# Mutating a minibinder against Rickettsiales AlkB

The target was the alkylated DNA repair protein AlkB from Rickettsiales.

Target sequence: MTLFASEIPNIEGLSYATNYITLEQEQFLIDRIDKQPWLSDLKRRVQHYGYKYDYKARRITPDLKIADVPAWLQILPSFDQVIINEYRAGQGITPHIDCIPCFGDTICIVSLLEDCEMILENAGVKHSIILHQKSLLKLEGEARYKWKHSIPQRKSNINNRRVSITYRKVIL

Starting binder: MSKEEEFEEAFERIFSLYSKGKIDEEEFKESVAFLRSIVEEKGYSMEILSNKGNGLSARIEPKR

In silico complex, binder last:
């Protein structure tokens, strides 16, 4: 893990590396991402790869397999599902913990384009971390299972465009 | 899993897509080149090895 001096909350299982990719690598990813179809809904655009999540059953099964994770996203090991989120001005995501029975112990998030603030909260305690362009955030342990994470829905947080690539291992 | 093994697994996943006909040669080459750029930026080298039966694998080692 990078030992960069950026301060992060002292949360078990939270690790963070700035400049995990280069600007050129980010541009390659953005170019490939923007050539793929987006799913639009009420909040933001998304792309899903690997497995789709069954919200009613609160699980993932082999019959929910969808389009494979693209080859150009295969830069981290041991993941078989990827979701790409695009956040435009004022968009974010409300506090949550990624589905515990659905996904494995490690979640990796690569941040592209605009920096943003992420809030981590547990039992009334809140911490803030800035997810810089080209960074890698890893959620394991308490960061994965105890702390809700969110991106505040304000233009002061995201004013233009942020893209995240979230890697998860599906539990079947 | 060592960092070398992690990158070797990433290559295996890319090759699996190609060998199953899910991506063409151009996308395979581009994706391998992109993975190599990630690997080299992290201080490793990547060598592609030919296996019996037209298989390919990657050997990842720290750069000197």
């Amino acid at each position: 893990m990078t030992l960069f001096a950026s301060e992060i909350p002292n949360i078990e299982g939270l690790s963070y590396a700035t400049n995990y990719i280069t600007l050129e690598q980010e541009q390659f990813l953005i170019d490939r991402i923007d050539k793929q179809p987006w799913l639009s809904d009420l909040k933001r655009r998304v792309q899903h790869y690997g497995y789709k999540y069954d919200y009613k059953a609160r699980r993932i099964t082999p019959d929910l397999k969808i389009a494979d994770v693209p080859a150009w996203l295969q830069i981290l090991p041991s993941f078989d599902q990827v979701i790409i989120n695009e956040y435009r001005a004022g968009q974010g995501i409300t506090p949550h913990i990624d589905c515990i029975p659905c996904f494995g112990d490690t979640i990796c998030i690569v941040s592209l384009l605009e920096d943003c603030e992420m809030i981590l909260e547990n039992a009334g305690v809140k911490h803030s971390i800035i997810l810089h362009q080209k960074s890698l955030l890893k959620l394991e342990g308490e960061a994965r299972y105890k702390w809700k994470h969110s991106i505040p829905q304000r233009k002061s947080n995201i004013n233009n465009r942020r893209v995240s690539i979230t890697y998860r291992k599906v539990i079947l | 899993m060592s960092k070398e093994e992690e990158f070797e697994e990433a290559f295996e996943r890319i090759f699996s897509l190609y060998s199953k006909g899910k991506i063409d040669e151009e996308e395979f080459k581009e994706s391998v080149a992109f993975l190599r750029s990630i690997v080299e930026e992290k201080g490793y080298s990547m060598e592609i090895l030919s296996n019996k039966g037209n298989g390919l694998s990657a050997r990842i080692e720290p750069k000197r």

All structures and binding effects here were computed, so treat them as plausible guesses rather than measurements.

## Helix 2 and its neighbours

Against the starting design, Ile14Phe+Ser37Arg+Ile38Thr+Lys42Leu sharply lowered predicted affinity. The binder's Ile14 had rested on target Ala71 and Gln74, Ser37 had hydrogen-bonded to target Gln25, Ile38 had covered target Gln25 and Ile75, and Lys42 had held target Tyr20. The mutant could not be docked reliably, and no single mutation could be blamed.

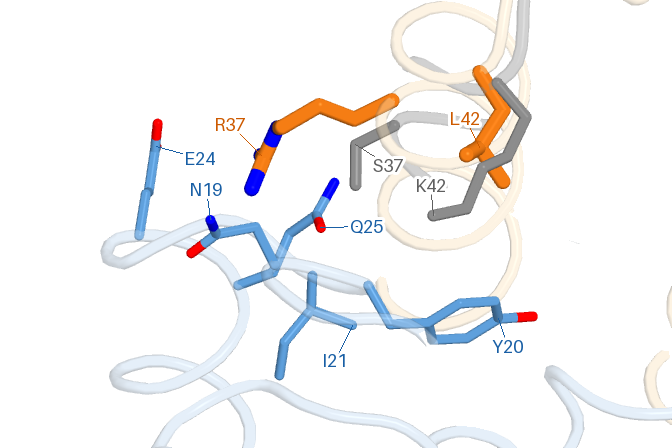
Ser37Arg and Lys42Leu overlaid on the earlier pose near target Tyr20 and Gln25, with old side chains gray, new ones orange and target residues blue. Throughout, dashed lines are the polar contacts of just the one model drawn; the text follows the consensus of the predictions, so the two can differ.

With Ser31Pro, the predicted interaction was strongly disfavoured. Ser31 had sat against target Ala71, and the mutant had no dependable pose. Proline lacks the backbone NH that a helix needs, so it probably distorted helix 2.

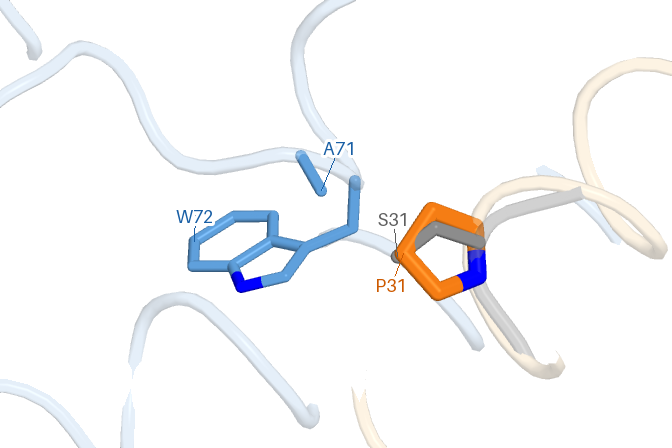
Ser31Pro overlaid on the earlier pose beside target Ala71 and Trp72.

Lys42Asn shifted predicted binding unfavourably. Lysine had lain against target Tyr20 and hydrogen-bonded to its backbone, whereas asparagine only grazed it. The shorter side chain apparently lacked the reach.

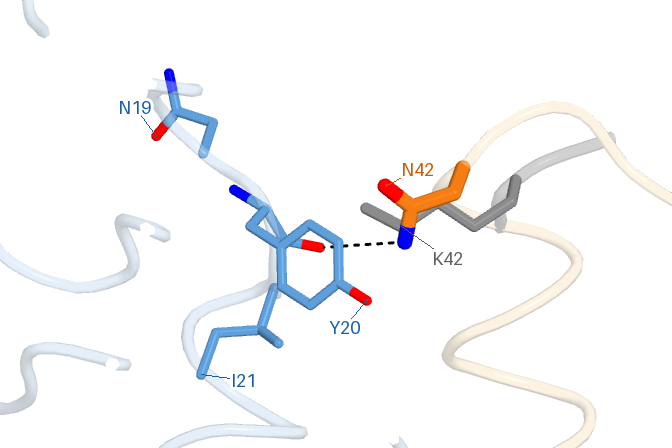
Lys42Asn near target Asn19, Tyr20 and Ile21.

Compared with the starting design, Ser37Ala greatly reduced predicted affinity. Ser37 had hydrogen-bonded to target Gln25 through both backbone and side chain. Alanine suits helices and differs only by the missing hydroxyl, yet the pose became uncertain, suggesting that the hydroxyl mattered.

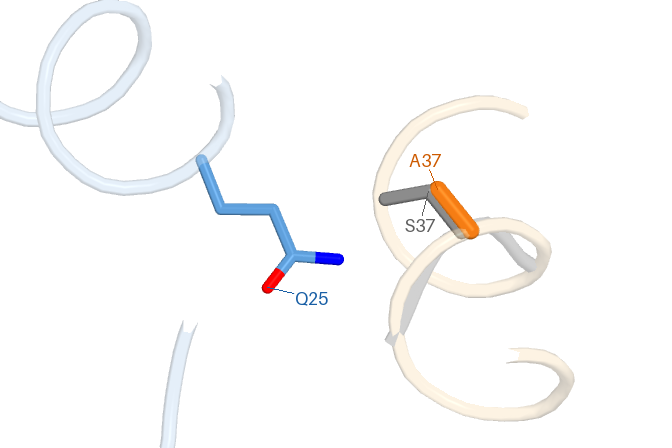
Ser37Ala overlaid on the earlier pose at target Gln25.

## Around target Ala71 and Gln74

Under Arg13His+Ile14Phe+Glu27Trp+Ser31Tyr, the modelled interaction was heavily disfavoured. Arg13 and Ile14 had touched target Gln74, Ile14 and Ser31 had met target Ala71, and Glu27 had formed a salt bridge with target Arg32. No convincing pose emerged. So many rings may have crowded the surface, though their effects could not be separated.

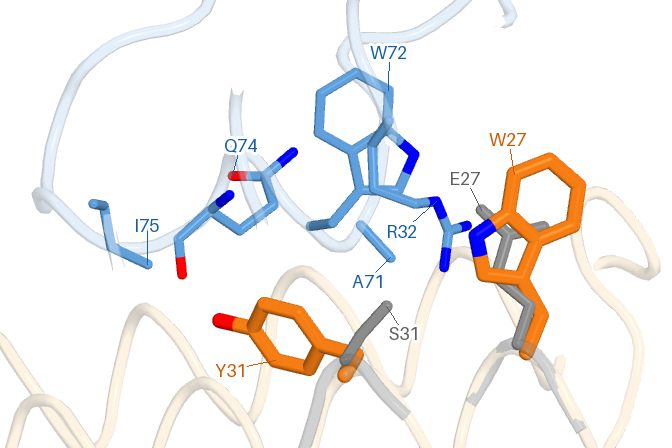
Glu27Trp and Ser31Tyr overlaid on the earlier pose near target Arg32, Ala71 and Trp72.

Ile14Thr moved predicted binding far in the wrong direction. Threonine kept the contact with target Ala71 but lost the one with Gln74. Both side chains are beta-branched, so isoleucine's extra size and hydrophobicity were the likely difference.

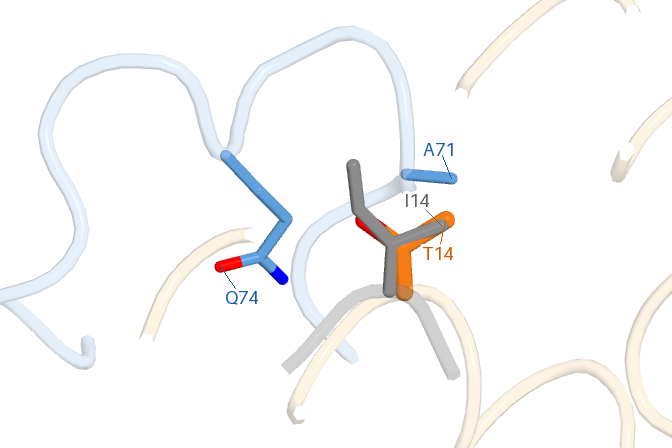
Ile14Thr beside target Ala71 and Gln74.

With the starting design as the baseline, Arg13Asn raised predicted affinity. Arginine had leaned on target Gln74 and hydrogen-bonded to the backbone of target Phe79, with its positive charge close to target Lys169. Asparagine still touched Gln74, now hydrogen-bonded to it, and bonded to the backbone of target Pro77 instead of Phe79. The compact amide seemed to fit this loop better, and the mutant became the best design so far.

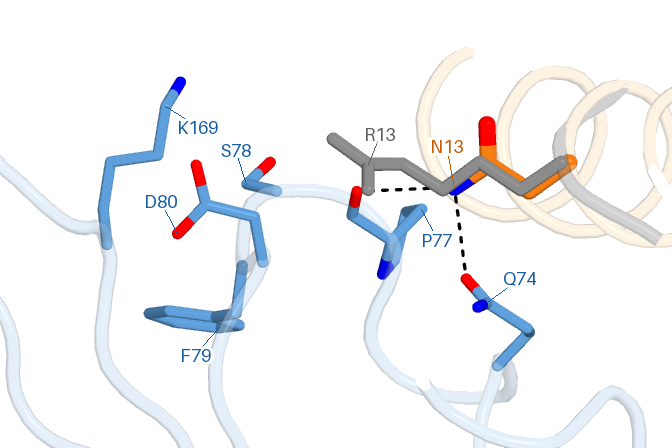
Arg13Asn among target Gln74, Pro77, Phe79 and Lys169.

On that new background, Glu27Arg strongly disfavoured the predicted interaction. By then Glu27 no longer bridged to target Arg32 and only brushed target Ala71 and Trp72, yet the mutant lacked a trustworthy pose. Losing a negative charge near Arg32, and adding a positive one, was a possible cause.

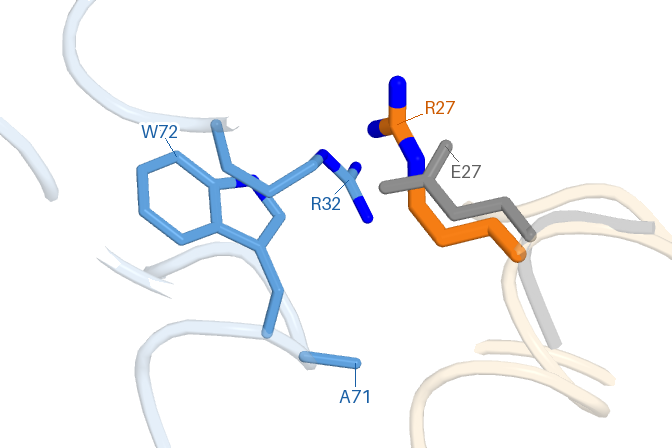
Glu27Arg near target Arg32, Ala71 and Trp72.

Ile14Thr+Leu17Val+Glu27Ser+Lys42Arg, placed in the best design so far, pushed predicted binding steeply down and left the pose unresolved. It shrank Ile14, Leu17 and Glu27, all near target Ala71, with Leu17 also lying on target Asp68, and it replaced the lysine on target Tyr20. Ile14Thr had already been costly alone, so this said little about the others.

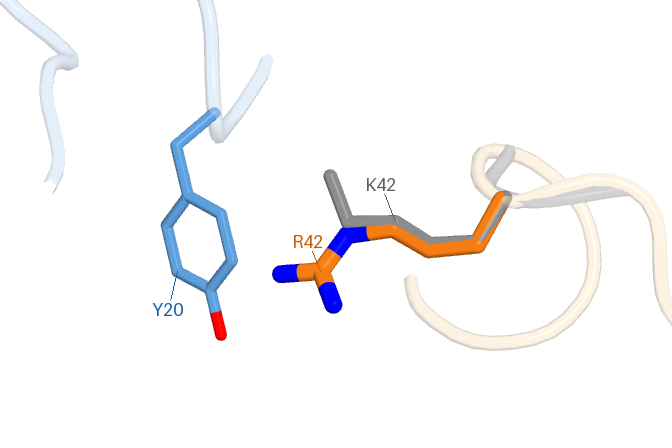
Lys42Arg overlaid on the earlier pose at target Tyr20.

## The edges of the interface

Relative to the best design so far, Glu6Lys+Ala10Phe+Glu30Asp+Ser31Val lowered predicted affinity by a wide margin. Glu6 and Ala10 had rested on target Pro77, Glu30 had paired with target Arg32, and Ser31 had touched target Ala71. No reliable complex was found. Extra bulk at binder positions 10 and 31, or aspartate's shorter reach, could have contributed.

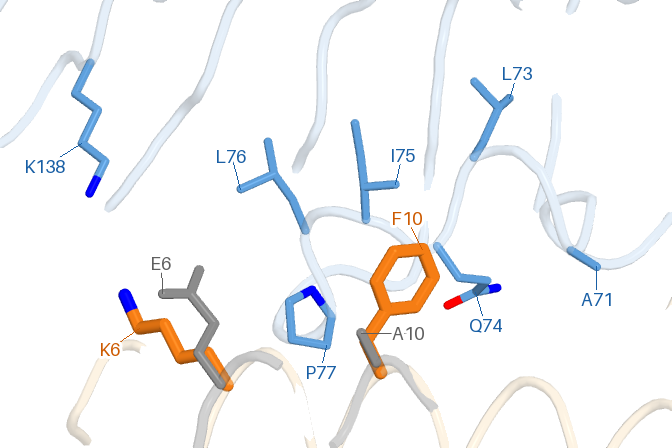
Ala10Phe and Glu6Lys overlaid on the earlier pose near target Gln74, Pro77 and Lys138.

Under Ser37Leu, the computed interaction was also strongly disfavoured, with no settled pose. Leucine, like alanine, has no side-chain group to hydrogen-bond with target Gln25. That both a small and a large nonpolar residue fared badly pointed again to the hydroxyl.

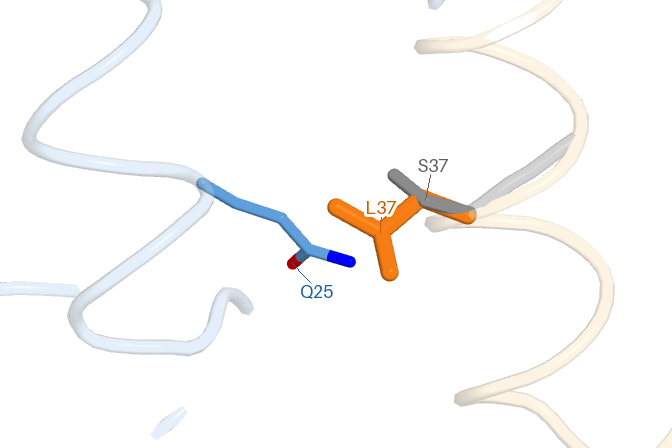
Ser37Leu overlaid on the earlier pose at target Gln25.

Lys22Arg+Glu30Ile+Ser31Asn+Lys42Arg shifted predicted binding very unfavourably. Lys22 and Glu30 had made salt bridges with target Asp68 and Arg32 respectively, while Ser31 and Lys42 had contacted target Ala71 and Tyr20. The mutant could not be placed with confidence. The arginines preserved charge but isoleucine could not form a salt bridge, making Glu30Ile a suspect, though an unproven one.

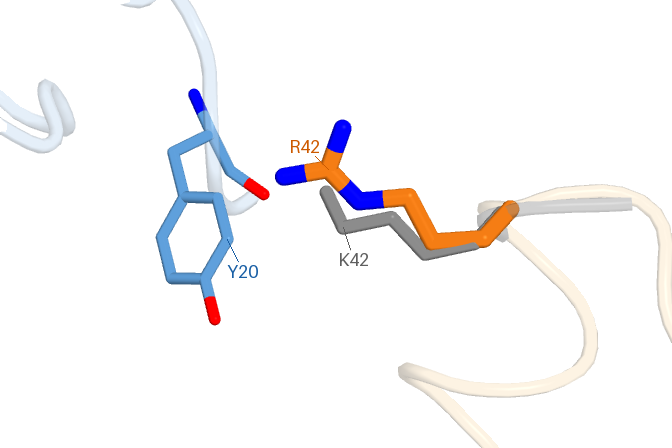
Lys42Arg from this mutant overlaid on the earlier pose beside target Tyr20.

Against the best design so far, Glu27Gln cut predicted affinity sharply. Glutamate had only skimmed target Ala71 and Trp72, and glutamine made no consistent target contact, so the contacts did not explain a loss this large. Together with Glu27Arg, the result hinted that the negative charge itself was useful.

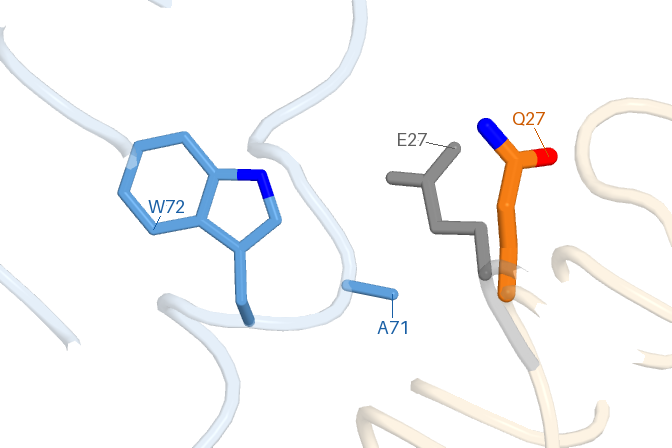
Glu27Gln near target Ala71 and Trp72.

## The target's Gln74 to Pro77 loop and the helical face

With Asn13Lys, the predicted interaction was essentially unaffected, and asparagine stayed. Lysine gave up the hydrogen bond to target Gln74 but lay against both Gln74 and Pro77 and kept the bond to the Pro77 backbone. Charge alone therefore seemed a poor explanation for arginine's weaker showing. The Pro77 backbone bond, shared by asparagine and lysine, fitted the results better.

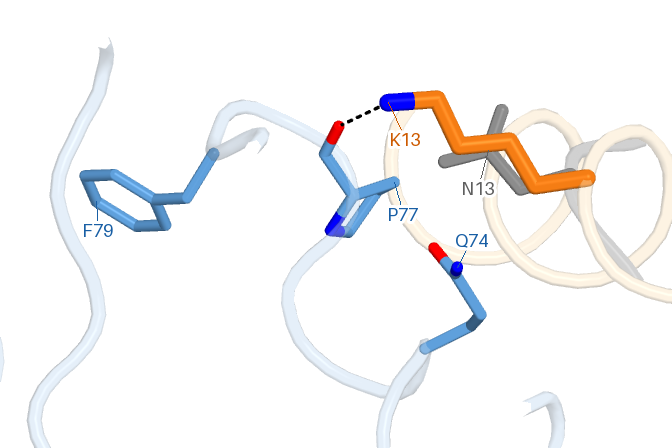
Asn13Lys beside target Gln74, Pro77 and Phe79.

Glu9Phe+Ala10Thr+Glu41Asn+Lys42Met, introduced into the best design so far, set predicted binding back severely. Glu9 and Ala10 had flanked target Pro77, Glu41 had rested on target Thr22, and Lys42 had bonded to the backbone of target Tyr20. The resulting pose was doubtful. Methionine could not reproduce lysine's hydrogen bond, but it was only one of several possible causes.

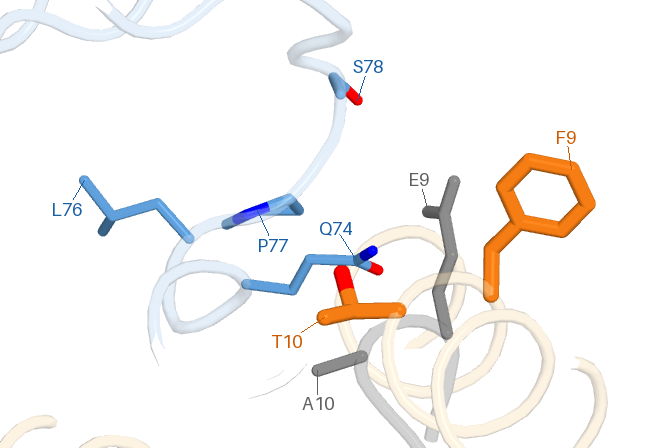
Ala10Thr and Glu9Phe near target Gln74, Pro77 and Ser78.

Taking the best design so far as the baseline, Glu9Met+Ala10Ser+Leu49Val+Gly55Arg increased predicted affinity. Methionine lay on target Pro77 as glutamate had, offering the ring a more hydrophobic partner. Serine traded alanine's Pro77 contact for a hydrogen bond to the backbone of target Gln74. Binder positions 49 and 55, in the strands, had no lasting target contact before or after. The helix 1 changes were the more obvious explanation, but none was tested alone, and all four were carried forward.

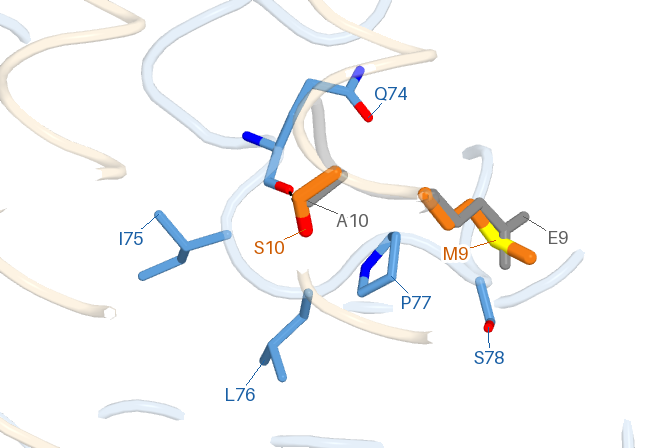
Ala10Ser and Glu9Met along the target loop from Gln74 to Ser78.

Under Ser10Gly+Leu17Phe+Phe34Gln+Lys42Arg, the modelled interaction was greatly disfavoured and no credible pose remained. Ser10 had bonded to the backbone of target Gln74, Leu17 had covered target Asp68 and Ala71, and Lys42 had held target Tyr20. Phe34 had nestled among target Gln25, Phe28, Leu29 and Ile75. A polar glutamine seemed ill suited to that largely hydrophobic patch, although its share of the loss was unknown.

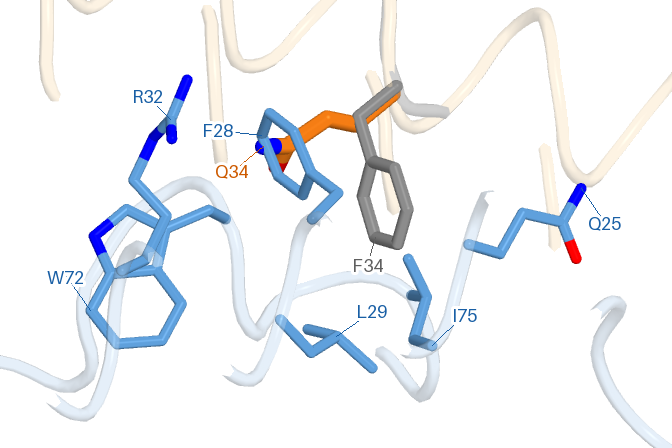
Phe34Gln overlaid on the earlier pose among target Gln25, Phe28, Leu29 and Ile75.

## What the target asks of a binder

The best design overall carried Glu9Met+Ala10Ser+Arg13Asn+Leu49Val+Gly55Arg. Its predicted binding was far better than the starting design's, and its interface was modelled with confidence.

Final binder: MSKEEEFEMSFENIFSLYSKGKIDEEEFKESVAFLRSIVEEKGYSMEIVSNKGNRLSARIEPKR

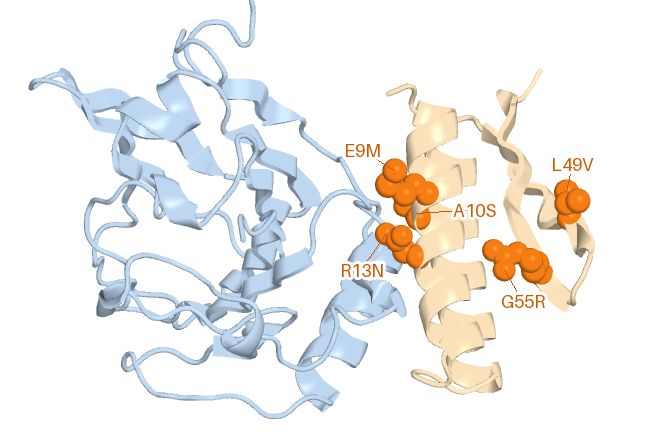
The final complex, with the target pale blue, the binder pale orange and side chains that differ from the start as orange spheres.

The predictions favoured a hydrophobic centre, with binder Phe34, Leu35 and Ile38 over target Ile75 and its neighbours, and binder Ile14 and Leu17 over target Ala71. Of these, only Ile14 was tested alone. Along the target's Gln74 to Pro77 loop, they favoured asparagine or lysine at binder position 13 to reach the Pro77 backbone and, less certainly, methionine at 9 and serine at 10.

Around that centre, they favoured binder Ser37's hydroxyl for target Gln25, the long Lys42 for target Tyr20, and an acidic Glu27. Binder Lys22 and Glu30 kept their salt bridges to target Asp68 and Arg32, though neither was tested alone. The clearest things to avoid in the binder were proline at 31, nonpolar residues at 37, smaller polar residues at 14 or 42, and loss of the negative charge at 27.